User: The target is a bacterial VOC family protein, possibly a single domain of it: MIKGIGHTAYFVRDMERSLSFYCDVLGLEKAFELHNEQDEPWIVYLKISERQFIELFYHGKDGTLQPENAAGYHHLCLEVEDIHQIADHLNKKGWPLDVEPTKGVDHNYQCWATDPDGNRIEFMQLMPDSPHLKGK

The starting design is an 85-residue minibinder: GLNEREMRGLARRFLRFVERHGKEMEDIESPEAKAEFARLSRKLKRLVAEFFRAKSLSAKRRLIRAARETQVDAVVVFVKAKKAQ

The two are predicted to dock like this:
Amino acid sequence: MIKGIGHTAYFVRDMERSLSFYCDVLGLEKAFELHNEQDEPWIVYLKISERQFIELFYHGKDGTLQPENAAGYHHLCLEVEDIHQIADHLNKKGWPLDVEPTKGVDHNYQCWATDPDGNRIEFMQLMPDSPHLKGK
Amino acid sequence: GLNEREMRGLARRFLRFVERHGKEMEDIESPEAKAEFARLSRKLKRLVAEFFRAKSLSAKRRLIRAARETQVDAVVVFVKAKKAQ
Repeated sequence: MIKGIGHTAYFVRDMERSLSFYCDVLGLEKAFELHNEQDEPWIVYLKISERQFIELFYHGKDGTLQPENAAGYHHLCLEVEDIHQIADHLNKKGWPLDVEPTKGVDHNYQCWATDPDGNRIEFMQLMPDSPHLKGK
Repeated sequence: GLNEREMRGLARRFLRFVERHGKEMEDIESPEAKAEFARLSRKLKRLVAEFFRAKSLSAKRRLIRAARETQVDAVVVFVKAKKAQ
């Protein structure tokens, strides 16, 4: 039986740059990292919660441009307590927001940024009257 | 994609970033970090000026992407320099 999402994973082009975003800007904890058989850096684990992580793999390569609506992975959504708090935090750190806080048609609040490798990041404040939580 | 109103909003925020974080860089000890931040700030201001002058939507989108990448690089310089001291 599935208990939840365990992790998402990205190849990153520059680990130091990605850690600056996820740890220094977003404030995520680097939980641990794995080395390969040659004792070389391989995967960094970032903690989202006790049972949920982001994996960052070294040595990502430049990809090809994809159409806006290419089938496949679209974005990571990070749930936040207060949409204005995260937006203000990113502005204070200087990390550009692609989309300022706004209420979606699902009644949740959202804002958007892009990580160093171009991955879309949604920040979402989950609201009691959203379809996600209504009747709970 | 971003529409032109959203892109203009981003462009103005890029300029506010340069002004605000340029002042914060005055307290940074590393000459290398200060020089790199200054270089990225000049590039960012140039790209924003080009964005406002550009006539086509495709040119504006290309310039906003370049400006965002430049600001990201500057943020990385800034946060690393702050952490080091």

Where do they meet?

Advisor: Binder helices 1 and 3 lie against a target loop containing Gly94, Trp95 and Pro96, and helix 3 also reaches the target helix bearing Arg17 and Ser20. All structures and outcomes here are computed rather than measured, with binding judged by a modelled interface score.

User: With the starting design as the reference, what does valine 76 to phenylalanine do?

Advisor: Binder Val76 rests against target Ser20. The modelled interface improves, and this mutant becomes the reference. Phe76 keeps that contact and adds target Arg17, Trp95 and Pro116, probably filling space that valine leaves empty. The gain comes despite lost salt bridges from binder Glu69 and Lys80.

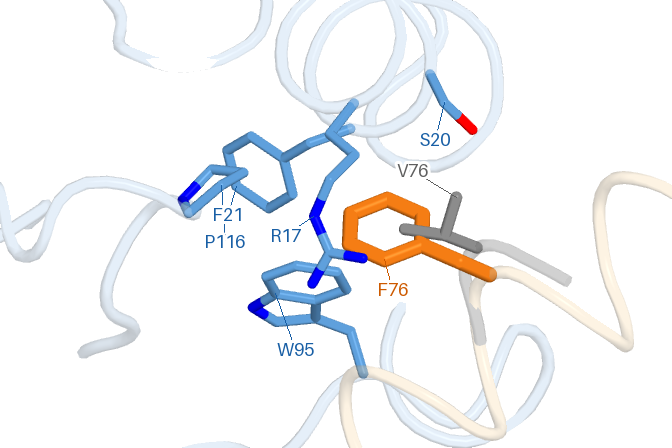
Valine 76 to phenylalanine, with the old side chain gray, the new one orange, and target Arg17, Ser20, Trp95 and Pro116 blue. These views use one predicted model apiece and draw its polar contacts as dashes; the discussion ignores those that don't recur across predictions.

User: What about aspartate 73 to glutamate?

Advisor: Binder Asp73 forms a salt bridge with target Arg17. The edit is predicted to be tolerated, with no real gain, so the reference stays. Glu73 makes the same bridge, suggesting that either length delivers the charge.

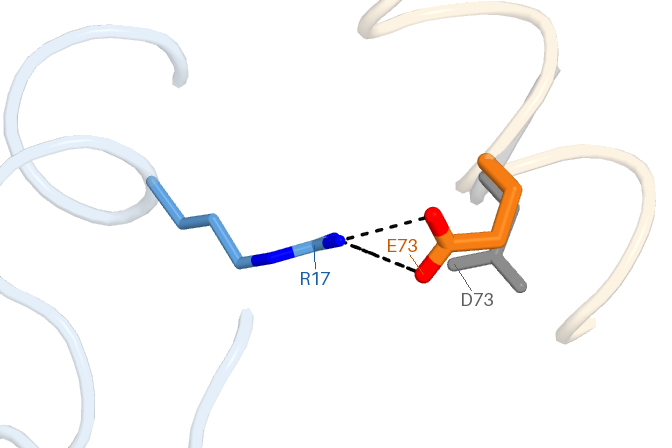
Aspartate 73 to glutamate, beside target Arg17.

User: And arginine 68 to glutamate together with phenylalanine 76 to aspartate?

Advisor: Binder Arg68 touches target Pro96 and pairs with Asp98, while binder Phe76 sits among target Arg17, Ser20, Trp95 and Pro116. This mutant is far inferior by the score and is dropped. It has no reliable modelled placement. Charge repulsion at 68 and lost nonpolar packing at 76 are both plausible, but their effects cannot be separated.

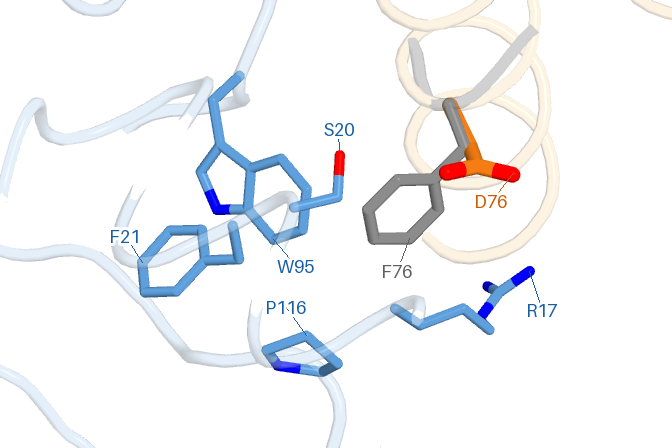
Phenylalanine 76 to aspartate, laid onto the earlier design's pose, with target Arg17, Ser20, Trp95 and Pro116.

User: How does glutamate 24 to aspartate fare?

Advisor: Binder Glu24, in helix 1, only grazes target Lys92. The edit is computed to be unfavorable and is not kept. Asp24 makes no lasting target contact, and binder Phe76 loses target Pro116. A small shift of the binder may be responsible, since the local contact explains little.

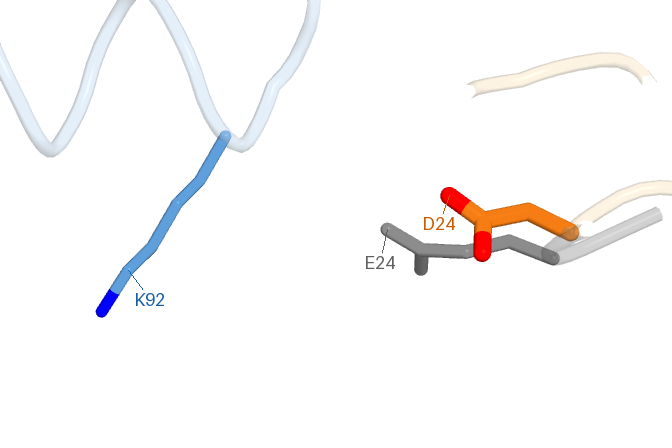
Glutamate 24 to aspartate, near target Lys92.

User: What about valine 75 to phenylalanine with phenylalanine 76 to valine?

Advisor: Binder Val75 lies on target Gly94 and Trp95, and binder Phe76 spans target Arg17, Ser20, Trp95 and Pro116. The modelled interface deteriorates sharply, so the reference stands. Phe75 meets target Ser20, Val25 and Trp95, Val76 meets target Glu16 and Arg17, and contacts rearrange along both binder helices. Apparently a ring at 75 cannot stand in for the ring at 76.

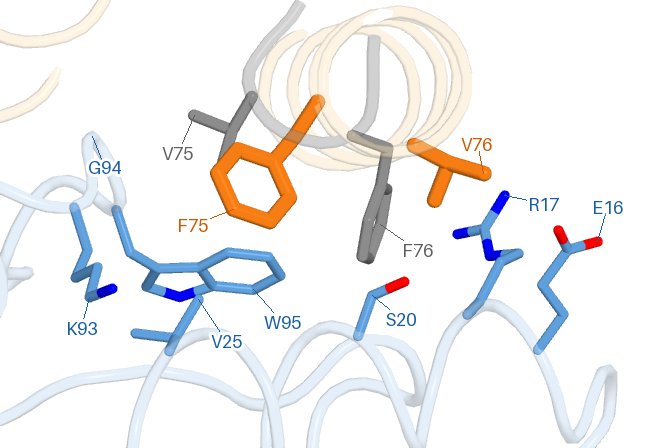
Valine 75 to phenylalanine and phenylalanine 76 to valine, with target Glu16, Arg17, Ser20, Val25 and Trp95.

User: And valine 75 to methionine?

Advisor: Binder Val75 again starts on target Gly94 and Trp95. The score is essentially level, and valine stays. Met75 touches only Trp95. Binder Leu2, Glu6 and Leu10 gain contacts around target Asp98 and Val99, while binder Phe17, His21 and Arg68 lose others, so the changes may cancel.

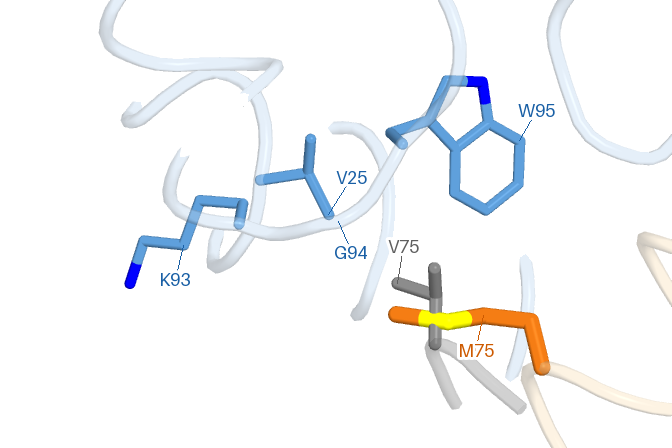
Valine 75 to methionine, with target Val25, Gly94 and Trp95.

User: What does phenylalanine 76 to tryptophan do?

Advisor: Binder Phe76 nestles among target Arg17, Ser20, Trp95 and Pro116. The edit is predicted to be severely damaging and is discarded. No dependable binding arrangement emerges. The double ring is probably too bulky for a space that phenylalanine fills better than valine.

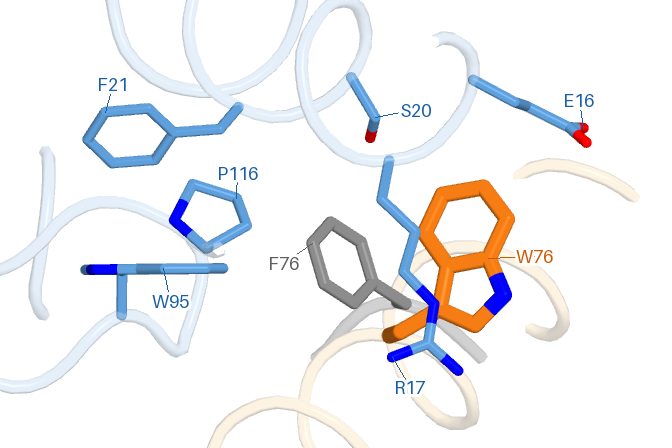
Phenylalanine 76 to tryptophan, with target Arg17, Ser20, Trp95 and Pro116.

User: How about valine 75 to phenylalanine alone?

Advisor: Binder Val75 contacts target Gly94 and Trp95. This mutant is superior by the score and becomes the reference. Phe75 holds both contacts and extends to target Val25. Contacts elsewhere shift as they do with methionine, so the ring's broader packing is the likely advantage. This also points to the removal of Phe76 as the trouble in the earlier swap.

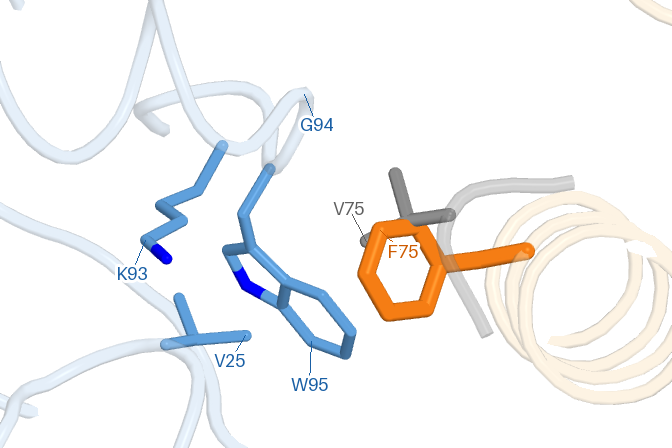
Valine 75 to phenylalanine, with target Val25, Gly94 and Trp95.

User: And glycine 1 to valine?

Advisor: Gly1, in the binder's opening loop, hydrogen bonds through its backbone to target Glu68. The modelled interface is about as good as before, and glycine remains. Val1 leans on Glu68 instead, seemingly an even trade.

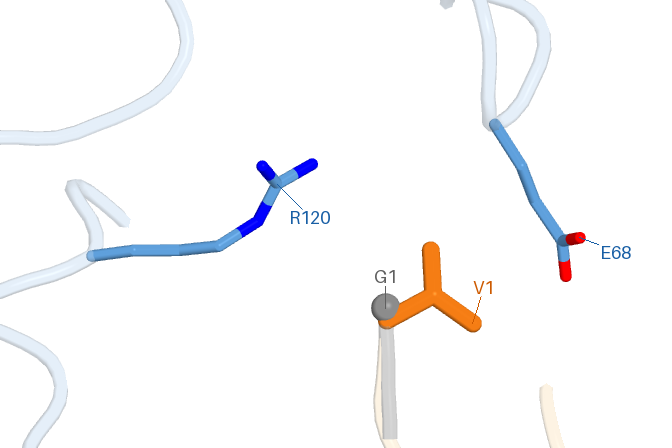
Glycine 1 to valine, with target Glu68 and Arg120.

User: What about leucine 57 to arginine plus glutamine 71 to tyrosine?

Advisor: Both are in binder helix 3, where Leu57 has no persistent target contact and Gln71 rests on target Pro96. The pair is computed to be favorable and joins the reference. Arg57 forms a salt bridge with target Glu68, which binder Gly1 releases. Tyr71 keeps Pro96 and hydrogen bonds to the target Gly94 backbone, while binder Phe17 gains target Asn91, Gly94 and Pro96. Charge pairing and aromatic packing on proline could both help, but neither edit is isolated.

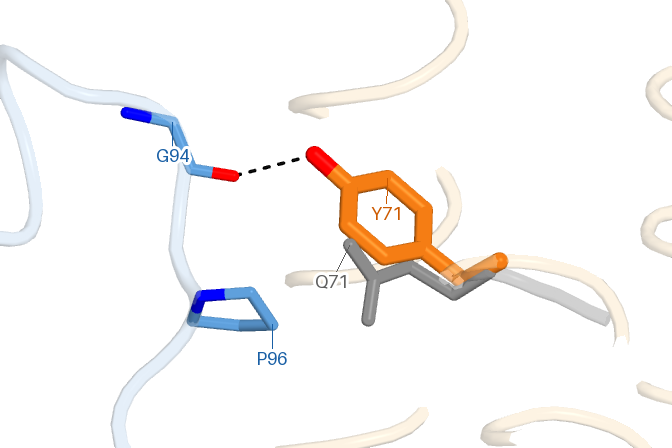
Glutamine 71 to tyrosine, with target Gly94 and Pro96.

User: What happens with arginine 57 to lysine?

Advisor: Binder Arg57 pairs with target Glu68. The edit is predicted to be tolerated without benefit, so arginine stays. Lys57 finds no stable partner, and binder Arg61 loses its packing against Glu68, but binder Gly1 regains its hydrogen bond there. The bridge from 57 thus appears dispensable.

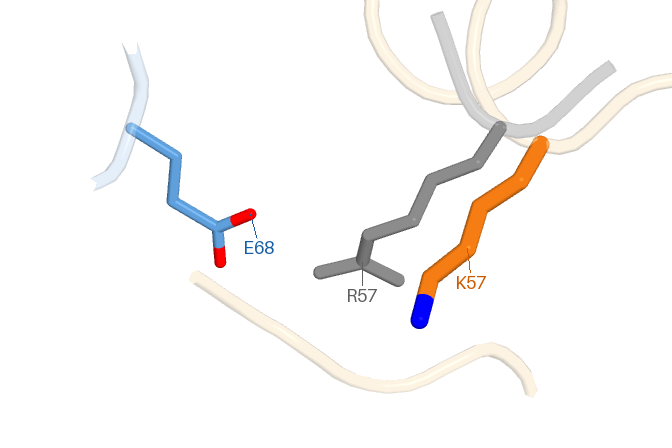
Arginine 57 to lysine, beside target Glu68.

User: And phenylalanine 75 to glycine?

Advisor: Binder Phe75 covers target Val25, Gly94 and Trp95. The modelled interface deteriorates greatly, and the reference is unchanged. The mutant cannot be placed with confidence. Glycine probably leaves the nonpolar patch bare and may also loosen the helix.

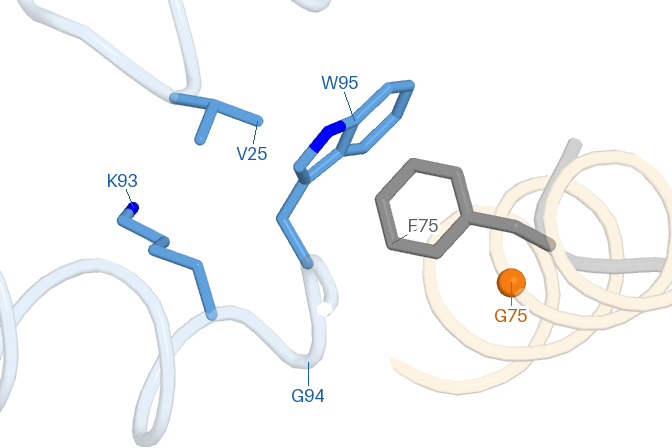
Phenylalanine 75 to glycine, with target Val25, Gly94 and Trp95.

User: How do glutamate 6 to histidine and histidine 21 to phenylalanine fare together?

Advisor: In binder helix 1, Glu6 touches target Val99 and His21 just brushes target Gly94. The pair is computed to be roughly neutral, and neither edit is kept. His6 still meets Val99, and Phe21 settles against Gly94. These positions seem permissive, although opposing effects could be hidden.

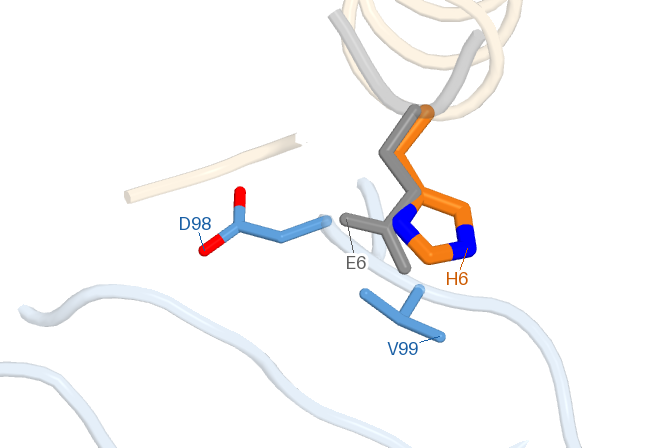
Glutamate 6 to histidine, with target Asp98 and Val99.

User: What about arginine 68 to glutamine with phenylalanine 78 to tyrosine?

Advisor: Binder Arg68 now forms a salt bridge with target Asp98 and lies against target Thr114, hydrogen bonding to it. Binder Phe78 has no regular target contact. By the score this mutant is far inferior, and it is set aside. Gln68 hydrogen bonds to both partners but lacks the charge, and Tyr78 remains unengaged. The missing bridge is a likely cause, though tyrosine could also disturb the binder's fold.

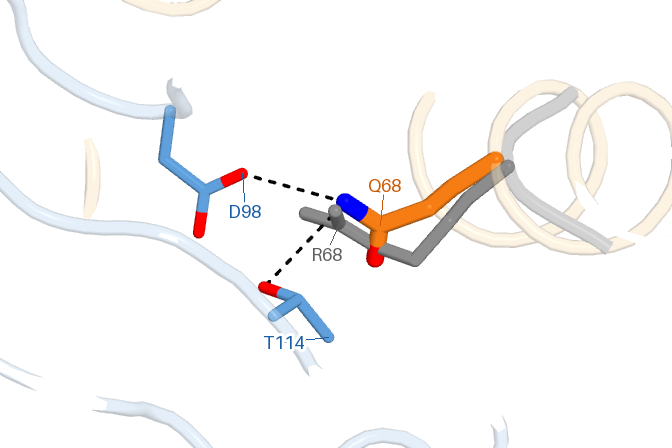
Arginine 68 to glutamine, with target Asp98 and Thr114.

User: And arginine 68 to asparagine?

Advisor: Binder Arg68 holds target Asp98 and Thr114. The edit is computed to be strongly unfavorable, so arginine stays. Asn68 scarcely reaches Thr114 and loses Asp98. This single edit shows that the position matters in the model, probably for both reach and positive charge.

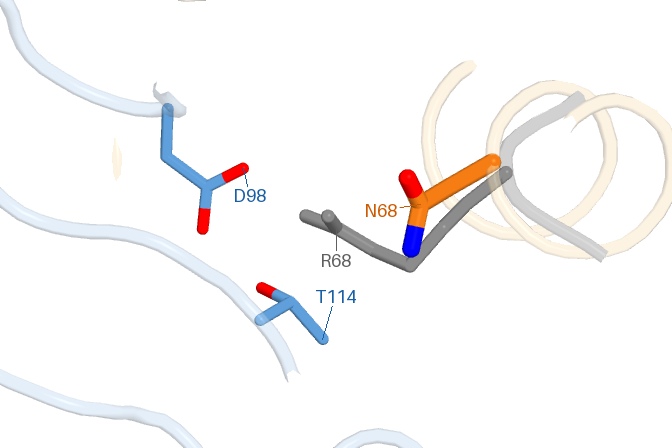
Arginine 68 to asparagine, with target Asp98 and Thr114.

User: What does arginine 68 to valine do?

Advisor: Binder Arg68 has the same partners, target Asp98 and Thr114. Valine is predicted to be highly damaging and is not adopted. The model finds no convincing placement. A short nonpolar side chain can supply neither the salt bridge nor the hydrogen bond, which plausibly explains the loss.

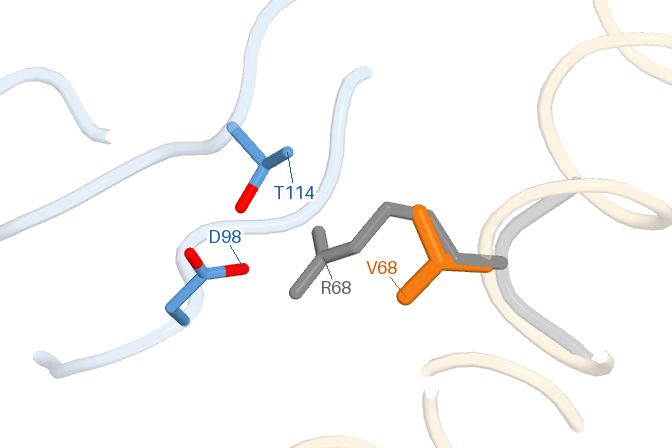
Arginine 68 to valine, with target Asp98 and Thr114.

User: How about phenylalanine 75 to isoleucine?

Advisor: Binder Phe75 lies across target Val25, Gly94 and Trp95. The modelled interface deteriorates, and phenylalanine is retained. Ile75 reaches only Trp95. Binder Val72 and Phe76 lose target Pro116, and binder Arg13 loses its packing against target Glu100. Nonpolar character alone apparently cannot match the ring's breadth.

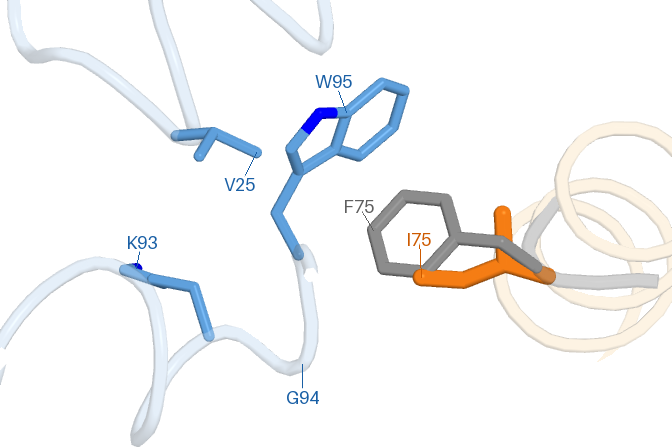
Phenylalanine 75 to isoleucine, with target Val25, Gly94 and Trp95.

User: Which design is best overall?

Advisor: The current reference, which is far superior to the start by the score and has a confidently predicted interface. It carries leucine 57 to arginine, glutamine 71 to tyrosine, valine 75 to phenylalanine and valine 76 to phenylalanine.

Its sequence is: GLNEREMRGLARRFLRFVERHGKEMEDIESPEAKAEFARLSRKLKRLVAEFFRAKSRSAKRRLIRAARETYVDAFFVFVKAKKAQ

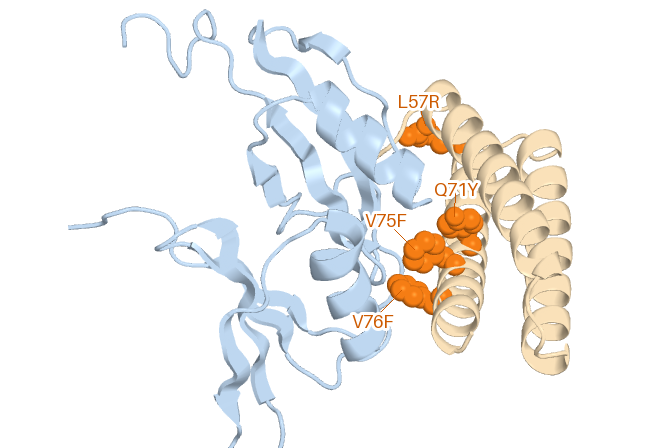
The final complex, with the target pale blue, the binder pale orange, and side chains that differ from the start as orange spheres.

User: What does this target want from a binder?

Advisor: The predictions favor neighboring phenylalanines on binder helix 3, with Phe75 over target Val25, Gly94 and Trp95, and Phe76 among target Arg17, Ser20, Trp95 and Pro116. They also favor a long, positive arginine at binder position 68, reaching target Asp98 and Thr114. Binder Tyr71, on target Gly94 and Pro96, is favored jointly with Arg57, although lysine serves about as well at 57. Either acidic residue suits binder position 73, opposite target Arg17. Binder helix 1 supports this face, with Arg13 and Phe17 along the target loop.

The predictions argue against shortening or neutralizing binder Arg68, removing the ring at 75, shrinking or enlarging Phe76, and shortening Glu24.